# Lab notebook: minibinder against an AraC family transcriptional regulator from Saprospiraceae bacterium

Target sequence: MQFSNEQIEQIMQQTFAGLSLFYRDTNLSDEHLSVYKPGMILRENGMTDASYRGGGMITKHRFLIASAHAKNAAMFEHGTNWGLVILKPGSFFKVLDVFESGGKTQITLLHVPDEGVDLFAQAKTNIEEDIVEKTRKSFQEKLAAPPVPELTTEEWLGRTQHPVGLLADGSLQYSAAPKNG
Starting binder, 64 residues: MSPSEEAKIFWYYLFDSDYVLTPEEQESAERLYEEFFYGDSGTDFNPADYYDDDDDDDDFFFYR

Co-folded model of the target and the binder:
Amino acid sequence: MQFSNEQIEQIMQQTFAGLSLFYRDTNLSDEHLSVYKPGMILRENGMTDASYRGGGMITKHRFLIASAHAKNAAMFEHGTNWGLVILKPGSFFKVLDVFESGGKTQITLLHVPDEGVDLFAQAKTNIEEDIVEKTRKSFQEKLAAPPVPELTTEEWLGRTQHPVGLLADGSLQYSAAPKNG
Amino acid sequence: MSPSEEAKIFWYYLFDSDYVLTPEEQESAERLYEEFFYGDSGTDFNPADYYDDDDDDDDFFFYR
Repeated sequence: MQFSNEQIEQIMQQTFAGLSLFYRDTNLSDEHLSVYKPGMILRENGMTDASYRGGGMITKHRFLIASAHAKNAAMFEHGTNWGLVILKPGSFFKVLDVFESGGKTQITLLHVPDEGVDLFAQAKTNIEEDIVEKTRKSFQEKLAAPPVPELTTEEWLGRTQHPVGLLADGSLQYSAAPKNG
Repeated sequence: MSPSEEAKIFWYYLFDSDYVLTPEEQESAERLYEEFFYGDSGTDFNPADYYDDDDDDDDFFFYR
């Protein structure tokens, strides 16, 4: 797929302008964890719940989601103080990194706009390398921090069990159809 | 219907509770769903509202 310079700039602005980090702590099976590889494009058909509040982990895995397009769901919290954001159904993510440190794993996902999926599938940008470097450092610092108390509850963790982009059996929700040629 | 009631009904609509919505509640929830995800509402997370220049928290800012 060919993109004009103007299209590339538009996609970069849509992807990275106002980018923030969101935390989705979970415990993945080894089978589900093994699916995530840097460079993959995922699609999550449902909503993706996350928090803008970052702290230490009581789980083994973290989806760290970089997005410029999260929806602030604070108006729907009933005193839970989760820092709730929701990414819309059908969102695409690029796996930027799968990083293990301190017996825990961070999977860094970049929320990409629909129009950018082919661009990000074909190329790796210098911005992505910068994100990986910074999020690895932040992860190591977060591992030493206390957890956010409200994000340790069964109610919160029950909302974050679903492995982003996978069906329960570990198969991908999205894959490009194979093509001859 | 009050904003508090709409938010509660929307929560039940989104998260598949055992709560059975009336037809009026269903219509309200469906309208709010479209506004929340696809409308021109102020529901977008804005990092400027949560991170100012003096904030050294562990948040990552790539563009401001």

All structures and binding outcomes here are the output of a structure prediction model; none has been measured in an assay.

## Trial 1: F60I

Logged F60I. Predicted affinity for the target: maintained. The starting design stays the parent.

Phe60 sits in the binder's C-terminal loop, where it presses against the target's Leu19, Leu21, Ile131 and Lys134. Ile60 keeps only light contact with Leu19 and Ser20. Next door, the binder's Phe61 picks up Leu21, Lys134 and Thr135. Presumably this neighboring aromatic makes up for the smaller side chain, since it covers much of the same greasy patch.

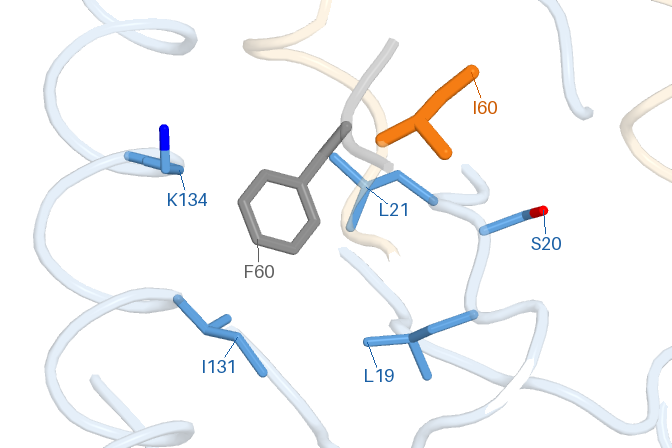
F60I in close-up, with the old side chain in gray, the new one in orange and the target's Leu19, Ser20, Leu21, Ile131 and Lys134 in blue. Throughout, dashed lines are the polar contacts of just the one model drawn; the text counts only contacts that most of the models share.

## Trial 2: K8L/F10H/W11F

In terms of binding the target, K8L/F10H/W11F presumably makes the binder on par with the parent, which is kept.

All three positions lie on the binder's first helix. Lys8 only grazes the target's His78, while Leu8 rests against Phe76. Phe10 loses its place on Phe76 when it becomes His. Trp11 covers Phe76, Trp82, Leu84 and Arg159; Phe11 meets Met47 instead. The binder shifts in its modelled pose, and Tyr12 gains contact with Met47 and a hydrogen bond to Arg159, while Ala7, Leu14 and Phe60 each lose a contact. A likely reading is that new contacts offset lost ones, but the three mutations cannot be judged separately.

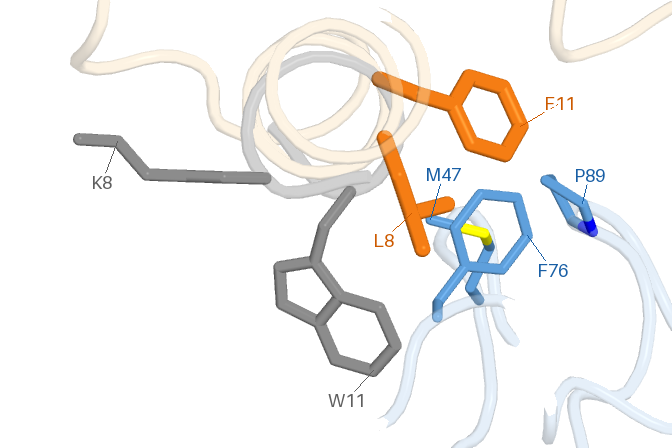
W11F and K8L, with the old binder laid onto the new pose, near the target's Met47, Phe76 and Pro89.

## Trial 3: F62Y

The predicted binding outcome for F62Y, with the parent as the point of comparison, is a wash. The parent does not change.

Phe62, in the C-terminal loop, lies against the target's Phe16, Leu19 and Ile127. Tyr62 keeps Phe16 and Ile127, trades Leu19 for Ile131, and adds a hydrogen bond to Asp130. Tyrosine is still aromatic, so it can plausibly hold the nonpolar surface while its hydroxyl suits a polar neighbor. Here the extra bond brings no predicted gain.

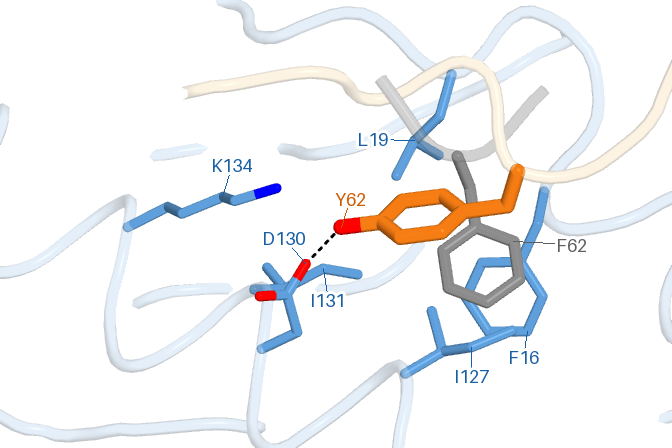
F62Y, with the old binder laid onto the new pose, near the target's Phe16, Leu19, Ile127, Asp130, Ile131 and Lys134.

## Trial 4: F36L/F61Y/Y63F

Computationally, the binder carrying F36L/F61Y/Y63F binds unfavorably compared with the parent, so the mutations are dropped.

Phe36 is on the second helix, in contact with the target's Lys71, Asn72, Ala73, Phe76 and Ile86. Phe61 and Tyr63, in the C-terminal loop, touch the target only lightly. The model does not settle on a placement for the variant, so there are no new contacts to compare. Leu36 is nonpolar but smaller and not aromatic, which may leave that broad contact poorly filled. The other two changes could also contribute.

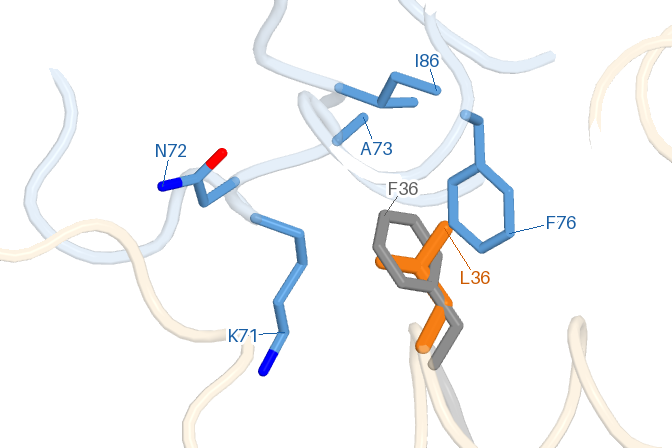
F36L in close-up, with the target's Lys71, Asn72, Ala73, Phe76 and Ile86.

## Trial 5: F15Y/L32S/F36Y

LOG variant=F15Y/L32S/F36Y predicted outcome: binder likely looser than the parent, which carries on unchanged.

Phe15, on the first helix, touches the target's Met47, Ile86 and Arg159. Leu32, on the second helix, has no steady target contact, and Phe36 has the broad contact described in trial 4. Again the variant has no reliable modelled placement. All three mutations add a hydroxyl where the binder had a purely nonpolar side chain, and that added polarity may be poorly tolerated. Which of them matters most is unresolved.

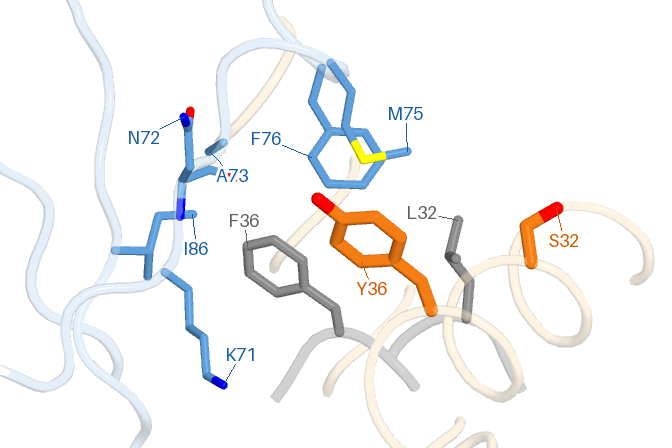
F36Y and L32S, with the variant laid onto the earlier design's pose, near the target's Lys71, Asn72, Ala73, Met75, Phe76 and Ile86.

## Trial 6: Y50L

Logged Y50L. Predicted affinity for the target: maintained. The parent stays.

Tyr50 sits in the long loop after the second helix, against the target's Tyr52 and hydrogen-bonded to Asn72. Leu50 gives up both and turns to Leu19 and Leu21, with a backbone-to-backbone hydrogen bond to Leu19. The pose shifts: Tyr38 reaches Lys88 and Phe45 reaches Asn72, while Phe45 loses Ala70 and Phe60 loses Ile131. Leucine probably suits its new nonpolar neighbors well enough to balance the lost tyrosine contacts.

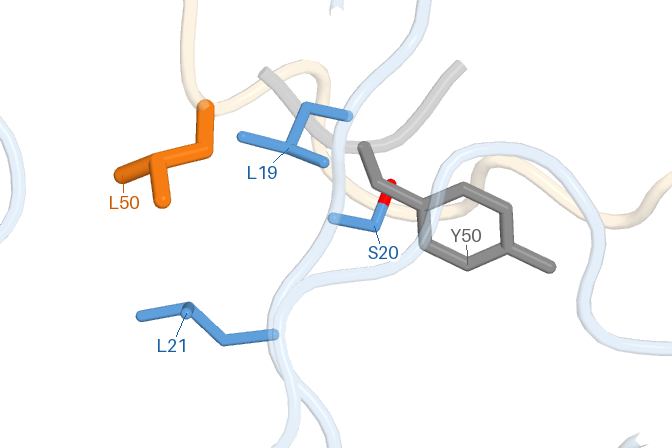
Y50L, with the old binder laid onto the new pose, near the target's Leu19, Ser20 and Leu21.

## Trial 7: P47N

In terms of binding the target, P47N presumably makes the binder on par with the parent, and the parent is retained.

Pro47, in the same loop, lightly touches the target's Gly18 and Ser20. Asn47 lies against Tyr52 instead. Nearby, Asp44 loses its salt bridge with Lys71 but gains a hydrogen bond to Asn72 through its backbone, while Thr43 loses its own backbone bond to Asn72. Phe45 gains Lys71, Phe37 loses it, and Tyr38 gains Lys88. The loop seems to exchange one set of contacts for another of similar worth.

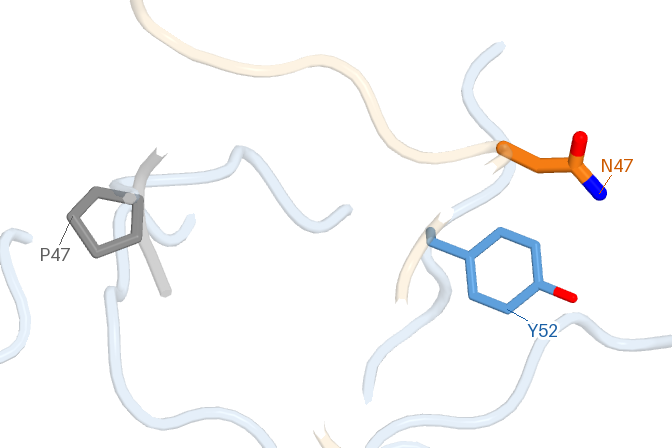
P47N, with the old binder laid onto the new pose, near the target's Tyr52.

## Trial 8: D57S/D59Y

The predicted binding outcome for D57S/D59Y, with the parent as the point of comparison, is a gain. This double mutant becomes the parent.

Both residues belong to a run of eight aspartates leading into the C-terminal loop. Asp57 has no steady target contact, and Ser57 just reaches Lys134. Asp59 only brushes the target's Tyr23; Tyr59 settles against Gly18, and its backbone hydrogen-bonds to Lys134. Between and beside them, Asp58 gains hydrogen bonds to Leu21 (backbone to backbone) and Tyr23, and Phe60 gains a backbone-to-backbone bond with Leu19. Tyrosine offers an aromatic surface that aspartate lacks, which may help anchor this stretch. The pair was tested together, so the credit is shared.

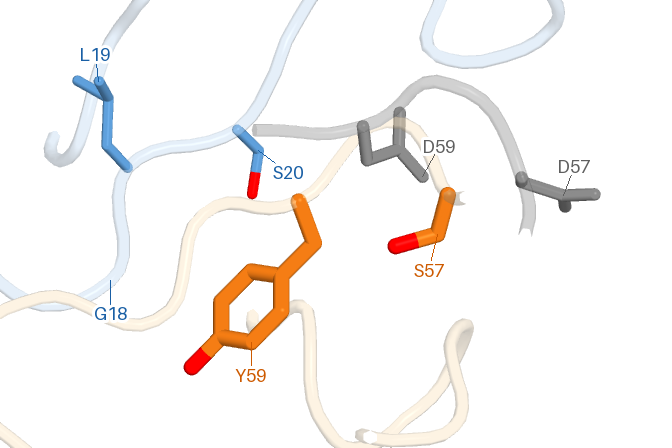
D59Y and D57S, with the old binder laid onto the new pose, near the target's Gly18, Leu19 and Ser20.

## Trial 9: A7G/F36Y/D44Q

Computationally, the binder carrying A7G/F36Y/D44Q binds unfavorably compared with the parent, and none of the three is kept.

Ala7, on the first helix, touches the target's Phe76. Phe36 spans Lys71 through Phe76 and Ile86 from the second helix. Asp44, in the loop, forms a salt bridge with Lys71. The variant's placement is too uncertain to read contacts from. Glutamine carries no charge, so D44Q cannot keep the salt bridge, one plausible contributor among the three.

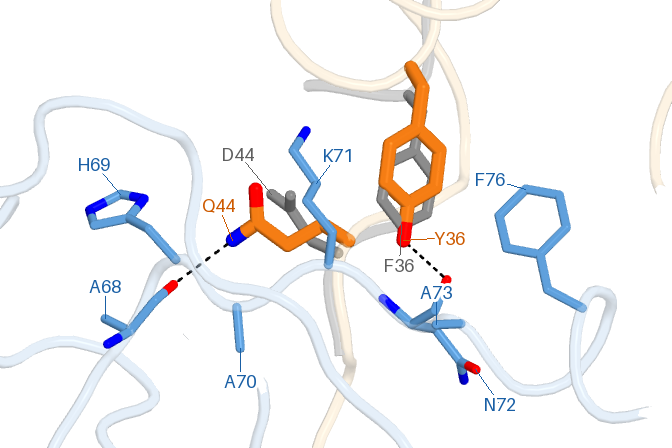
F36Y and D44Q in close-up, with the target's Ala68, His69, Ala70, Lys71, Asn72, Ala73 and Phe76.

## Trial 10: F10Y/Y50S

LOG variant=F10Y/Y50S predicted outcome: binder likely looser than the parent, which remains in place.

Phe10, on the first helix, lies against the target's Phe76, and Tyr50, in the loop, contacts Tyr52 and hydrogen-bonds to Asn72. No dependable pose emerges for the variant. Serine is much smaller than tyrosine and has no ring, so Y50S may leave the area near Tyr52 uncovered. The effect of F10Y cannot be separated from it.

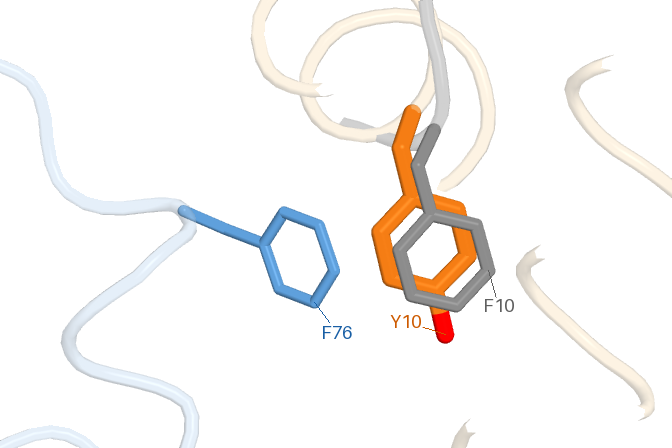
F10Y in close-up, with the target's Phe76.

## Trial 11: K8R

Logged K8R. Predicted affinity for the target: maintained. The parent is unchanged.

Lys8, on the first helix, makes slight contact with the target's His78, and Arg8 does the same. Both side chains are long and positively charged, so a near-neutral swap is unsurprising.

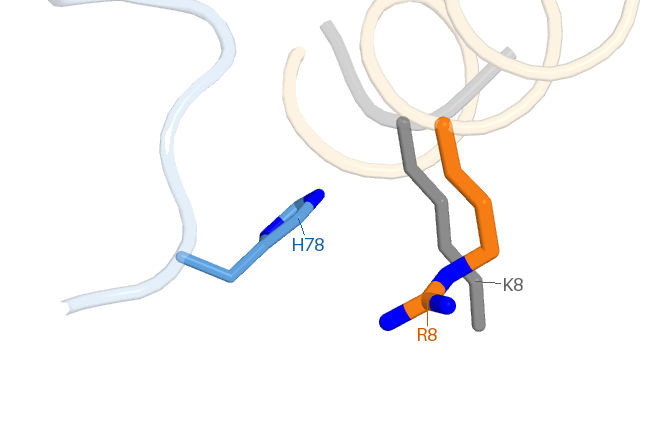
K8R in close-up, with the target's His78.

## Trial 12: T43Y

In terms of binding the target, T43Y presumably makes the binder far superior to the parent. It is carried forward on top of D57S/D59Y.

Thr43 is in the loop just after the second helix, where its backbone hydrogen-bonds with that of the target's Asn72. Tyr43 keeps this bond and adds contact with Met75 and Phe76, while Phe45 gains Asn72. The likely benefit is a large aromatic side chain covering nonpolar surface that threonine leaves open. As a single mutation, T43Y earns the predicted gain on its own.

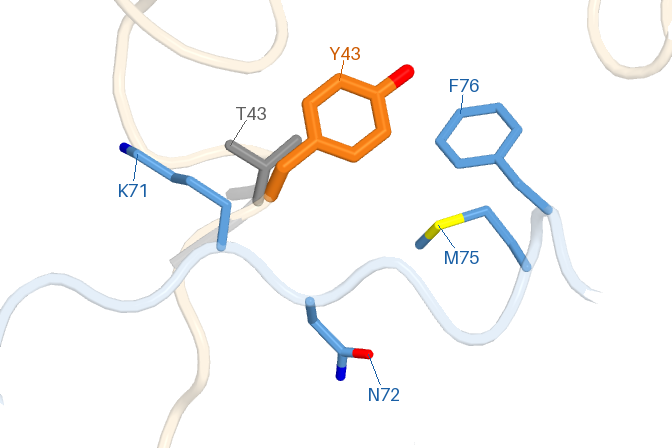
T43Y in close-up, with the target's Lys71, Asn72, Met75 and Phe76.

## Trial 13: W11K/P47H

The predicted binding outcome for W11K/P47H, with the parent as the point of comparison, is a large loss. The parent holds.

Trp11, on the first helix, now spans the target's Phe76, His78, Trp82, Leu84 and Arg159, and Pro47 rests on Gly18. The model finds no trustworthy placement for the variant. Lys11 would put a positive charge in a largely nonpolar, aromatic setting that also holds Arg159, a poor match in charge and polarity. P47H may add to the damage.

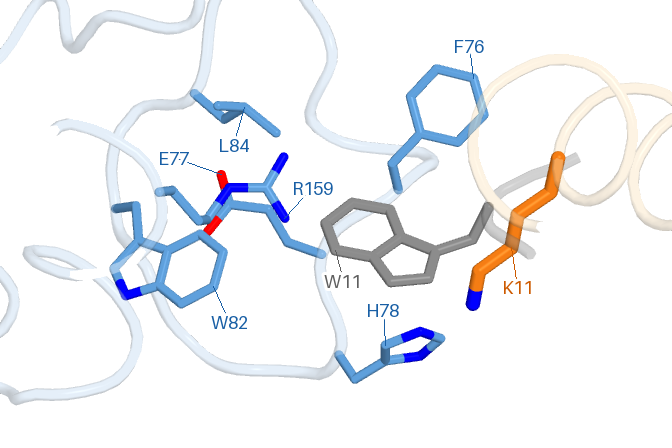
W11K in close-up, with the target's Phe76, Glu77, His78, Trp82, Leu84 and Arg159.

## Trial 14: W11A

Computationally, the binder carrying W11A binds unfavorably compared with the parent, so Trp11 stays.

Ala11 still meets the target's Phe76 but loses His78, Trp82, Leu84 and Arg159, and the binder's Pro47 loses Gly18. The simplest inference is size: alanine is too small to cover what tryptophan covers. With nothing else mutated, the predicted loss belongs to this position.

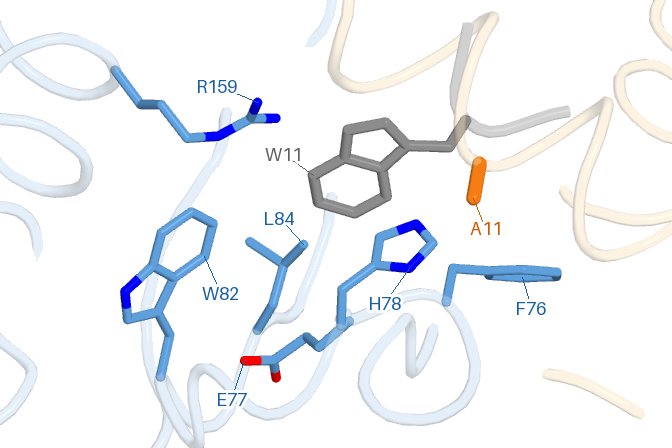
W11A in close-up, with the target's Phe76, Glu77, His78, Trp82, Leu84 and Arg159.

## Trial 15: D44E

LOG variant=D44E predicted outcome: binder likely on par with the parent, which is kept.

Asp44, in the loop, holds a salt bridge with the target's Lys71. The longer Glu44 leaves it for contact and a hydrogen bond with His69. Phe37 gains Lys71, and Asp56 gains contact with Lys134 and a hydrogen bond to it through its backbone. Keeping an acid here probably lets the loop find another polar partner at little cost.

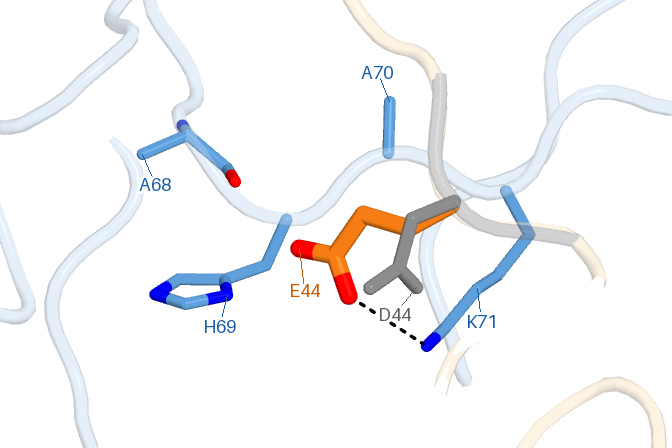
D44E in close-up, with the target's Ala68, His69, Ala70 and Lys71.

## Trial 16: Y63H

Logged Y63H. Predicted affinity for the target: maintained. The parent goes on as before.

Tyr63, next to the binder's C-terminus, now touches the target's Met12, Gln13, Phe16 and Ile127. His63 keeps only a faint contact with Gln13, while Phe37 gains Lys71. The contacts alone would suggest a loss, and they do not clearly explain why none is predicted.

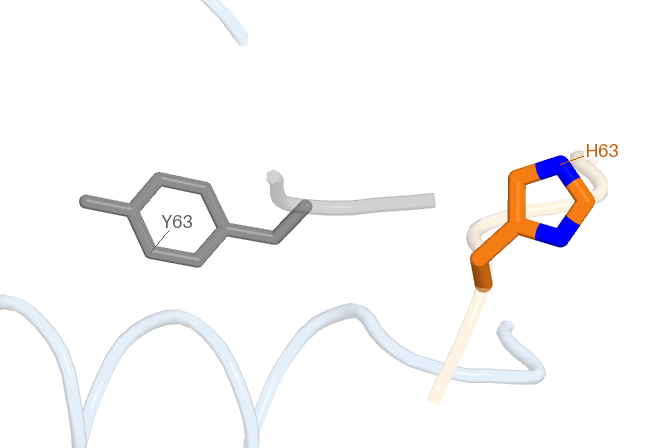
Y63H, with the old binder laid onto the new pose and no target residue close enough to be drawn.

## Trial 17: F15M/F61W/F62Y

In terms of binding the target, F15M/F61W/F62Y presumably makes the binder superior to the parent. All three mutations are carried forward.

On the first helix, Phe15 contacts the target's Met47, Ile86 and Arg159; Met15 contacts Trp82 and Arg159, with a backbone hydrogen bond to Arg159. In the C-terminal loop, Trp61 only skims Gly18. Phe62 has slight contact in this parent, whereas Tyr62 lies against Phe16, Leu19, Ile127 and Ile131 and hydrogen-bonds to Asp130. Leu14 gains Ile86, Phe37 gains Lys71 and Phe60 gains Thr135. Tyr62, both aromatic and polar, fits its mixed surroundings, but F62Y alone is neutral in trial 3, so the gain cannot be assigned to it.

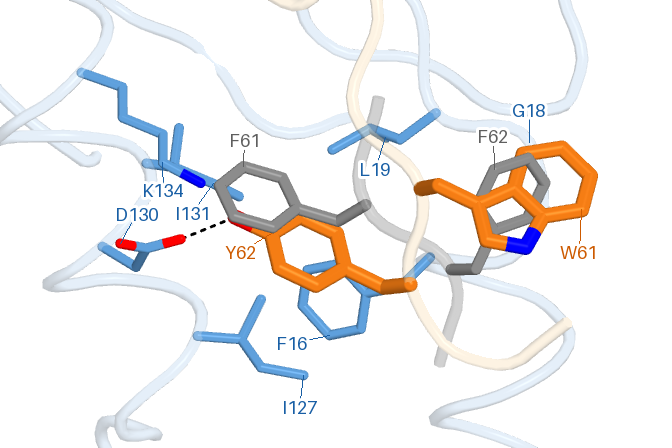
F62Y and F61W in close-up, with the target's Phe16, Gly18, Leu19, Ile127, Asp130, Ile131 and Lys134.

## Trial 18: A7S/K8R/D58F

The predicted binding outcome for A7S/K8R/D58F, with the parent as the point of comparison, is a wash. The mutations are not carried forward.

On the first helix, Ser7 keeps Ala7's contact with the target's Phe76, and Arg8 keeps Lys8's contact with His78. In the loop, Asp58 has a backbone-to-backbone bond with Leu21, a hydrogen bond to Tyr23 and a salt bridge with Lys142. Phe58 keeps only the first, as expected of an uncharged, nonpolar side chain. Why losing the other two costs nothing overall is not clear from the contacts.

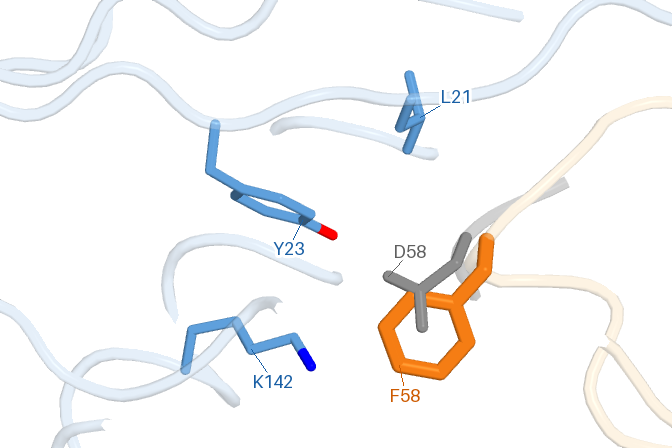
D58F in close-up, with the target's Leu21, Tyr23 and Lys142.

## What this target wants from a binder

The overall best is the design from trial 17, which carries F15M/T43Y/D57S/D59Y/F61W/F62Y and is predicted to bind far better than the start.

Final binder: MSPSEEAKIFWYYLMDSDYVLTPEEQESAERLYEEFFYGDSGYDFNPADYYDDDDDSDYFWYYR

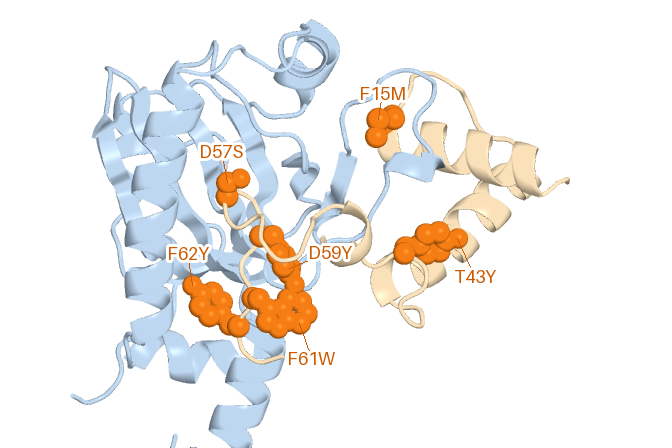
The whole final complex, with the target in pale blue, the binder in pale orange and the side chains that differ from the start as orange spheres.

The predictions favor a broad, mostly aromatic binder surface. The clearest lessons come from single mutations: a large aromatic at position 43 to cover the target's Met75 and Phe76, and Trp at position 11 to span Phe76, His78, Trp82 and Leu84. Alanine at 11 is too small. Lysine looks worse still, though it was tried only alongside P47H. Phe11 appears tolerable in one shifted pose.

Phe36 is best left alone. Every variant with Leu or Tyr there is predicted to lose, though always in company with other mutations. In the C-terminal loop, Tyr59 and Tyr62 reach the target's Gly18 and the Phe16, Ile127 and Asp130 region, and both arrive in winning combinations whose credit is shared. Met15 also belongs to such a combination, while Tyr15 appears only in a losing one.

An acid at position 44 suits the target's Lys71 or His69; the uncharged Gln appears only in a losing set. Tyr50 can give way to Leu, but Ser there coincides with a loss. Positions 8, 60 and 63 tolerate the changes tried. The main things to avoid are shrinking or charging position 11 and disturbing Phe36.